A tryptophan lies on one of the target's strands, in a site that also offers phenylalanines, leucines, a run of threonines and several glutamates. The target is a PRC-barrel domain-containing protein from Caulobacterales, possibly just one domain of it, and our binder is a nanobody.

Here is the target: MTDDDIPILSAPPPEHWDESFAQGLVGKIMLVNLTFLDAEGELEGREAFYGVVITADAEEGILLDLLGPQDGDTTTLPPQTSNIVAAAPGLYPLTDGETVENPDFLSSWTIAGPEEPANDPE

And here is the starting nanobody: QVQLQESGGGLVQAGGSLRLSCAASGRTHRLFAMGWFRQAPGKEREFVTAIFLPVGYTNYADSVKGRFTISRDNAKNTAYLQMNSLKPEDTAVYYCAGGPFGADPDDDEYDYWGQGTQVTVSS

The two are predicted to dock like this:
């Protein structure tokens, strides 16, 4: 949805996965923006990274082969497409002033502070 | 899947230090985060710290800030927890956890768990 909303990026409902849209992600460059919140819900930090989408699966999520500073690494994002939008051509900022040129997609994720994950899944 | 193996627990006097390790194996390319939780007798398991592997961002429970440090070696798929200035209140079984990133704290975003290692801090 948006980066400015209350961090409601809990496990997404199944209908937040658009299979047709997800198939279009494979082979494309995605810029990932992370917003980290502290235990009180206040902004603590921001990070960004990017990579090529290798697979997009409703069960296992979105696998990226990372580029730039994290070249050689991989990671998996949750299976959610509602927070992904096409990127207009241009230069996009990464952490610390570096940029990525012409990513295909942008996604935004909010990570709640430590107080929130203080339990096992009850 | 992913297997997690902890090491480094033990008995230490208050004020002392311990270093825990957690080695991941298997389908490690799917890990987004690794972290530590702990469970003291009679208490619910609680978050201690996490590191977000692609970017190296870390966060900590308030009770351990300034005393504990998490780090990673991505080439070895291993996370480390350096615990300094230990207190009797830190006595617990420490569990390594890992998994893909999720957005719902109530659904627990950590799919993989180690068996736990006992840390005992004597007063």

Every structure and outcome we discuss is a model's prediction, and experiments could tell a different story about binding. Residues are numbered sequentially along each chain, not by an antibody scheme.

That tryptophan is the target's W109, and the nanobody meets it with CDR3. CDR2 lies against the target's F36 and F49, while CDR1 reaches T74 and T75. Each trial makes one swap in the best nanobody so far, which we call the template.

## Trial 1: position 108

We begin in CDR3 with D108->L, replacing an aspartate that has no lasting contact with the target. By the score, the two designs are about level.

The leucine finds no partner either, although the pose shifts and the nanobody's H29 gains a backbone hydrogen bond to the target's T76. We keep the aspartate.

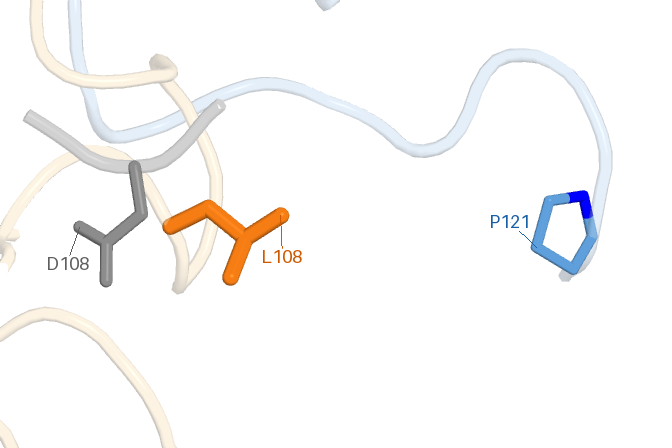
D108->L near the target's P121, with the old side chain in gray, the new one in orange and the target in blue. Dashes in these pictures mark polar contacts in a single prediction; the text counts only contacts that most of the models share.

## Trial 2: position 101

F101->L changes the CDR3 phenylalanine that rests on the target's P78, W109 and I111. The variant is superior by the score and becomes the template.

Leucine keeps all three partners and adds the target's L34. The pose shifts, and the nanobody's H29 forms a backbone-to-backbone hydrogen bond with the target's T76. A smaller, branched side chain probably settles into this hydrophobic patch more easily than a flat ring.

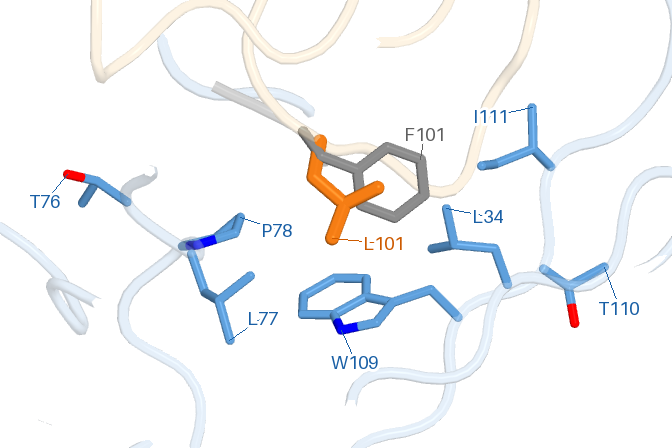
F101->L among the target's L34, P78, W109 and I111.

## Trial 3: position 57

In CDR2, Y57 lies against the target's F36 and E47 and hydrogen-bonds to E44. We try Y57->V. The result is far inferior by the score.

The model can no longer place the nanobody with confidence. Valine has neither the ring nor the hydroxyl, so it likely gives up both the packing and the bond. Tyrosine stays.

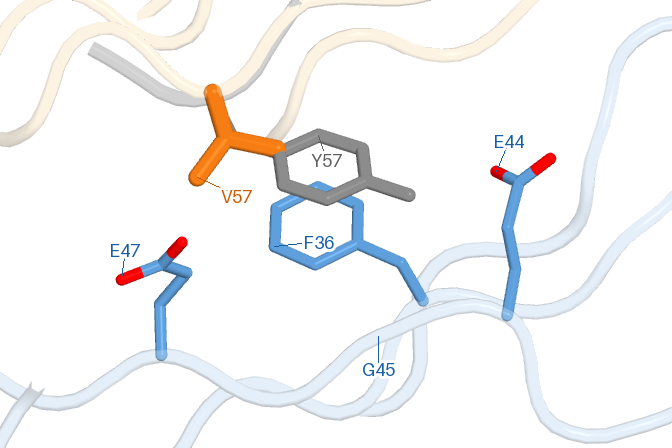
Y57->V laid onto the template's pose, with the target's F36, E44, G45 and E47.

## Trial 4: position 55

V55->R alters a CDR2 valine nestled against the target's L34, E47 and F49. By the score, this design is inferior by a wide margin.

No reliable pose emerges. Arginine could in principle pair with E47, but the other two neighbours are hydrophobic, and a long, charged side chain probably fits poorly among them. We keep valine.

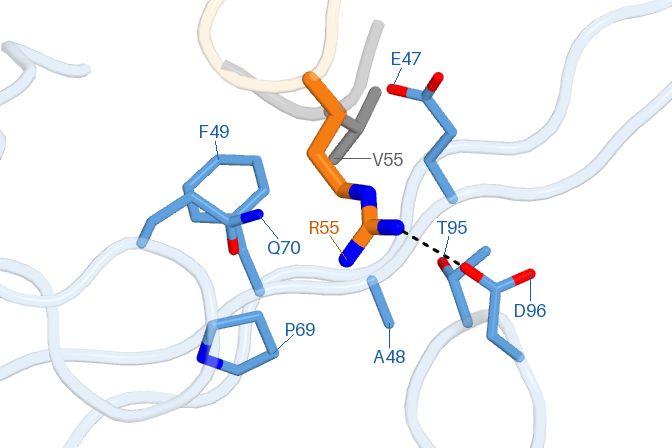
V55->R with the target's E47, A48, F49 and Q70.

## Trial 5: position 55 again

V55->Y puts an aromatic ring in place of the same valine, beside the target's L34, E47 and F49. It proves far inferior by the score.

Again the placement is uncertain. Tyrosine is uncharged, so charge alone cannot explain both results. The simplest inference is that there is little room here, and the template retains V55.

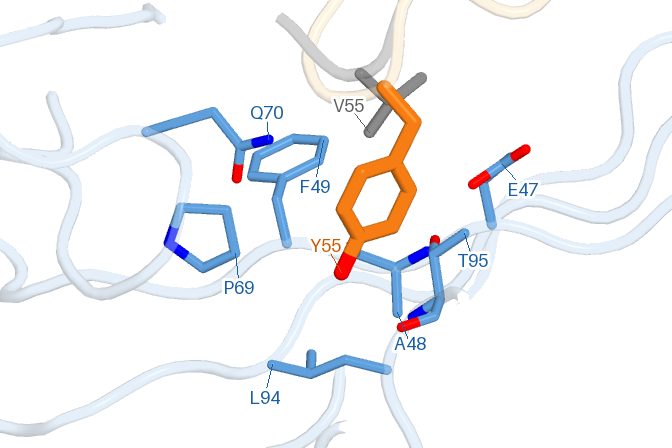
V55->Y laid onto the template's pose, with the target's E47, A48, F49 and Q70.

## Trial 6: position 52

The CDR2 residue F52 presses on the target's F36 and I111, and the swap is F52->L. The score marks it as greatly inferior.

The complex has no dependable pose. This is the same exchange that helped at position 101, but here the ring's breadth may be needed to span its two partners. Phenylalanine remains.

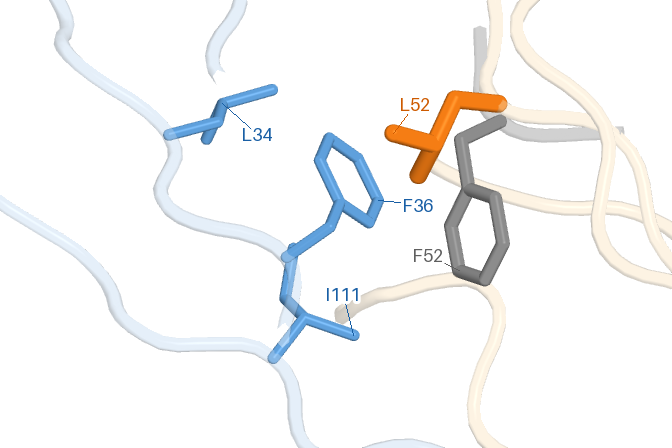
F52->L laid onto the template's pose, with the target's L34, F36 and I111.

## Trial 7: position 54

P54->V replaces a CDR2 proline that touches the target's F49, L66 and Q70. This one is superior by the score, and we carry it forward.

Valine holds those contacts and reaches the target's T75 as the pose shifts. It is still compact and nonpolar, and removing the proline ring may let the loop sit more comfortably.

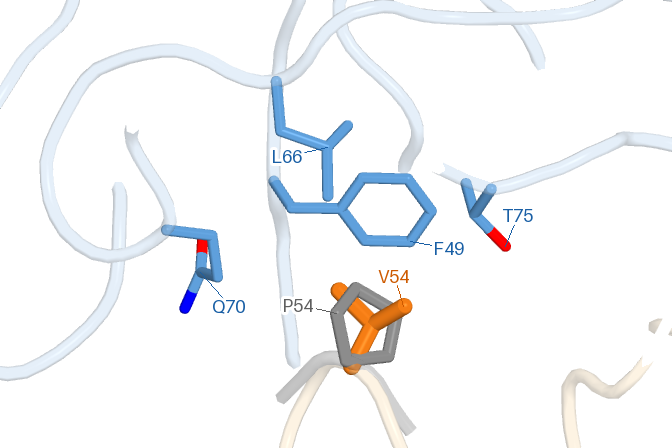
P54->V among the target's F49, L66, Q70 and T75.

## Trial 8: position 104

Back in CDR3, D104 only grazes the target's A112. We make D104->Y. Against the template, it is far inferior by the score.

The model finds no convincing arrangement, and so slight an original contact does not explain the size of the loss. Perhaps the aspartate helps shape the loop, or the ring has nowhere to go. D104 stays.

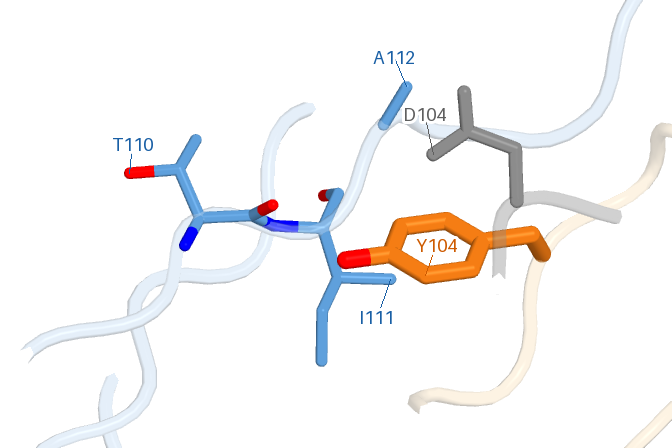
D104->Y laid onto the template's pose, with the target's T110, I111 and A112.

## Trial 9: position 30

R30->S removes a CDR1 arginine that forms a salt bridge with the target's E60. The score is essentially unchanged.

Serine makes no persistent contact, so the bridge appears dispensable, perhaps because water competes well for such charges. With nothing gained, the template keeps its arginine.

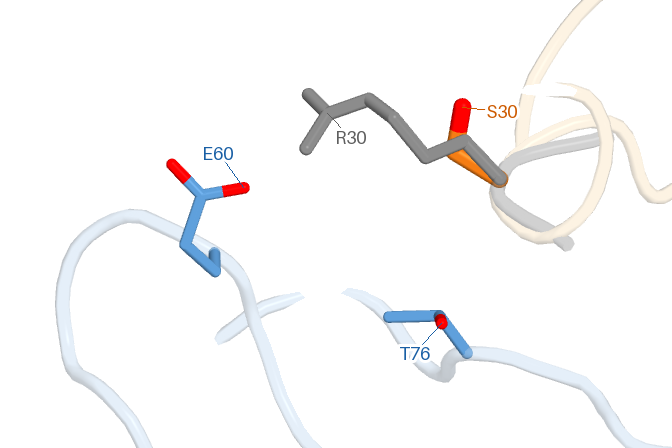
R30->S with the target's E60 and T76.

## Trial 10: position 32

F32, in CDR1, now leans on the target's L34 and F49. The swap is F32->N. By the score, the variant is superior, and it takes over as the template.

Asparagine trades that packing for a hydrogen bond to the target's T75. In CDR3, D104 and P105 gain packing against the target's A112, while L101 loses touch with P78. A smaller polar residue may suit the threonine while easing crowding around the target's L34 and F49, which other nanobody residues still cover.

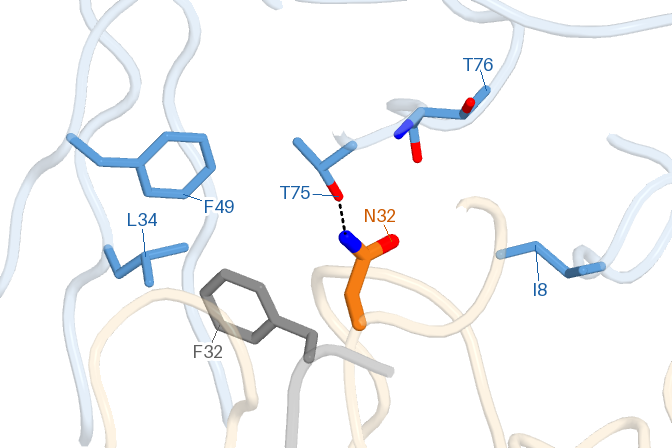
F32->N with the target's L34, F49, T75 and T76.

## Trial 11: position 29

H29->S changes the CDR1 residue whose backbone pairs with that of the target's T76. The score leaves the two designs roughly tied.

Serine preserves the backbone bond and adds another hydrogen bond to T76, to no evident benefit. The main chain seems to do the work here, and we stay with histidine.

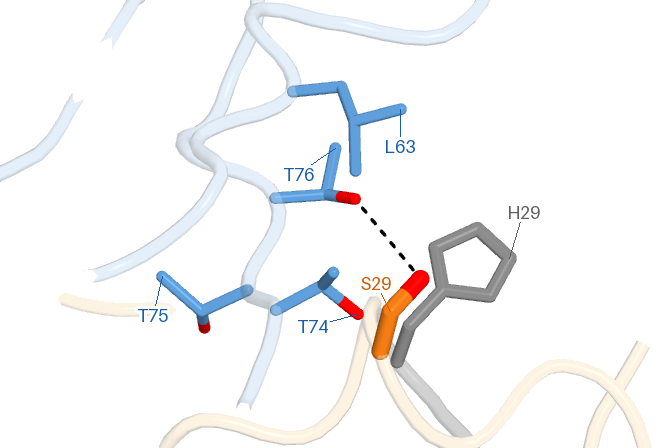
H29->S with the target's L63, T74, T75 and T76.

## Trial 12: position 57 again

Y57->F removes just the hydroxyl from the tyrosine that packs against the target's F36 and E47 and bonds to E44. The design is inferior by the score.

The ring still contacts F36, E44, G45 and E47, but cannot make the hydrogen bond. The nanobody's L101 regains the target's P78, while D104 loses a hydrogen bond to the backbone of A112. Set beside the larger loss with valine, this suggests that ring and hydroxyl both contribute. We keep Y57.

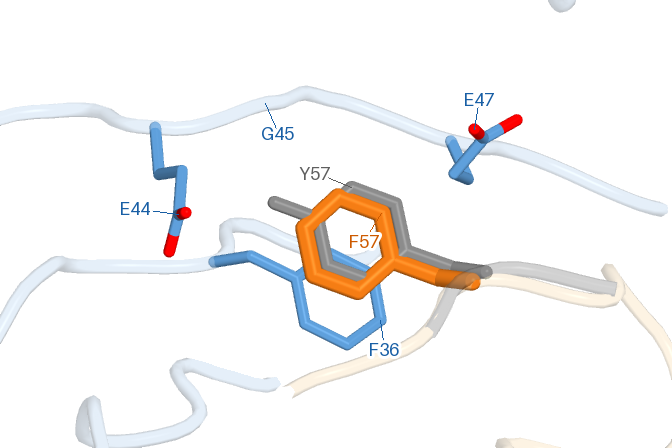
Y57->F with the target's F36, E44, G45 and E47.

## Trial 13: position 31

L31 in CDR1 just brushes the target's T75, and we try L31->R. By the score, it comes out inferior.

Arginine makes no stable contact with the target. The contacts offer little explanation, though leucine may help support its own loop. L31 is retained.

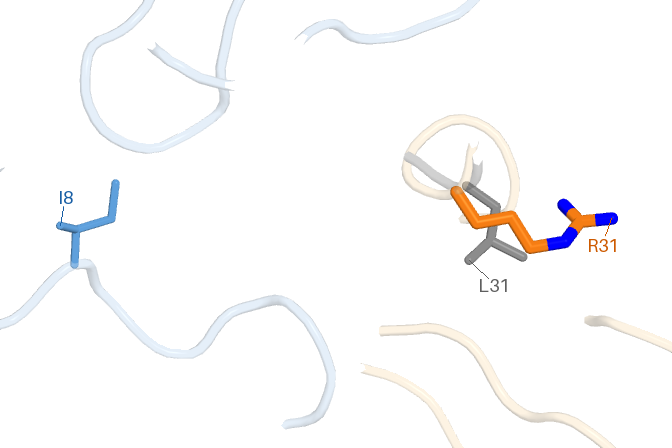
L31->R near the target's I8.

## Trial 14: position 101 again

L101->P changes the CDR3 leucine, which now sits against the target's L34, F49 and W109. The swap is markedly inferior by the score, a large drop.

Proline touches only the target's P78. The nanobody's V55 also loses the target's F49, although Y57 gains packing on E44. Proline is probably too short to fill the patch and may bend the loop. Of the three residues tried, leucine seems the best fit, and it stays.

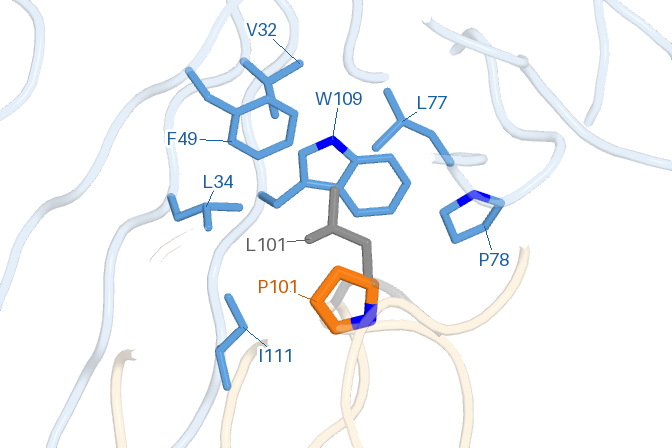
L101->P with the target's L34, F49, P78, W109 and I111.

## Trial 15: position 32 again

N32->Y replaces the CDR1 asparagine that hydrogen-bonds to the target's T75. By the score, this variant is far inferior.

Tyrosine makes only glancing contact with T75, and the nanobody's L101 picks up the target's P78. Both aromatic residues do worse here than asparagine, which suggests that a small polar group suits the space better than a ring. We keep N32.

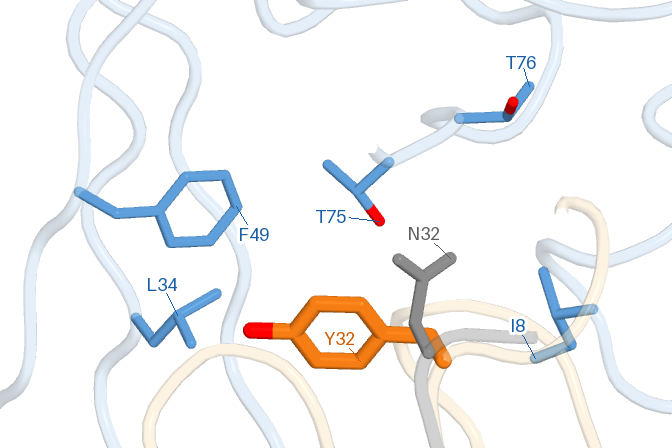
N32->Y with the target's L34, F49, T75 and T76.

## Trial 16: position 112

Y112->F removes the hydroxyl from a CDR3 tyrosine with no sustained target contact. The score hardly moves.

Phenylalanine makes no lasting contact either, so the hydroxyl seems to matter little to the interface. The template is unchanged.

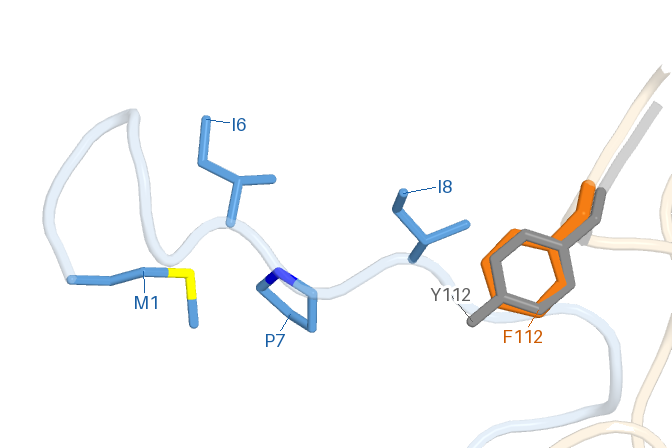
Y112->F near the target's M1, I6, P7 and I8.

## What this target wants

The best design carries F101->L, P54->V and F32->N. It is far superior to the start by the score, and its interface is predicted with confidence.

Here is its sequence: QVQLQESGGGLVQAGGSLRLSCAASGRTHRLNAMGWFRQAPGKEREFVTAIFLVVGYTNYADSVKGRFTISRDNAKNTAYLQMNSLKPEDTAVYYCAGGPLGADPDDDEYDYWGQGTQVTVSS

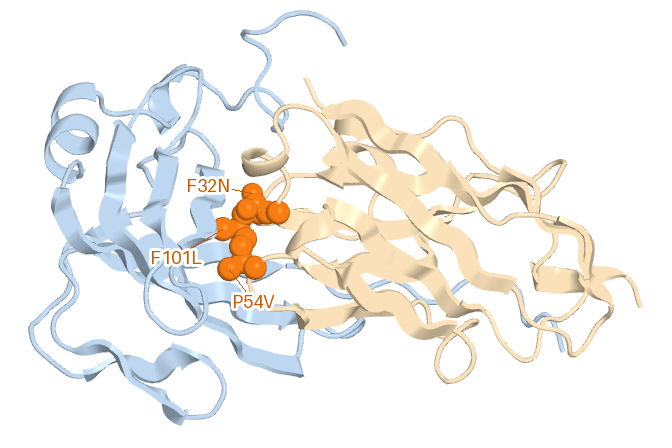
The whole final complex, with the target in pale blue, the nanobody in pale orange and the side chains that differ from the start as orange spheres.

The predictions favor a closely fitted hydrophobic center. In CDR2, that means phenylalanine at 52 against the target's F36 and I111, and compact valines at 54 and 55 around its F49. In CDR3, it means leucine at 101, reaching the target's L34, F49 and W109.

Around that center, they favor tyrosine at 57, with its ring on the target's F36 and its hydroxyl bonded to E44, and asparagine at 32, bonded to the target's T75. Aspartate at 104, which ends up bonded to the backbone of the target's A112, is worth keeping, as is leucine at 31. The swaps tried at 29, 30, 108 and 112 make little difference, even when they add a hydrogen bond or remove a salt bridge.

The predictions argue against bulk at 32, 55 and 104, against losing the rings at 52 and 57, and against proline at 101 or arginine at 31. On this surface, matching each side chain's size to its place appears to count for more than adding charge or hydrophobic bulk.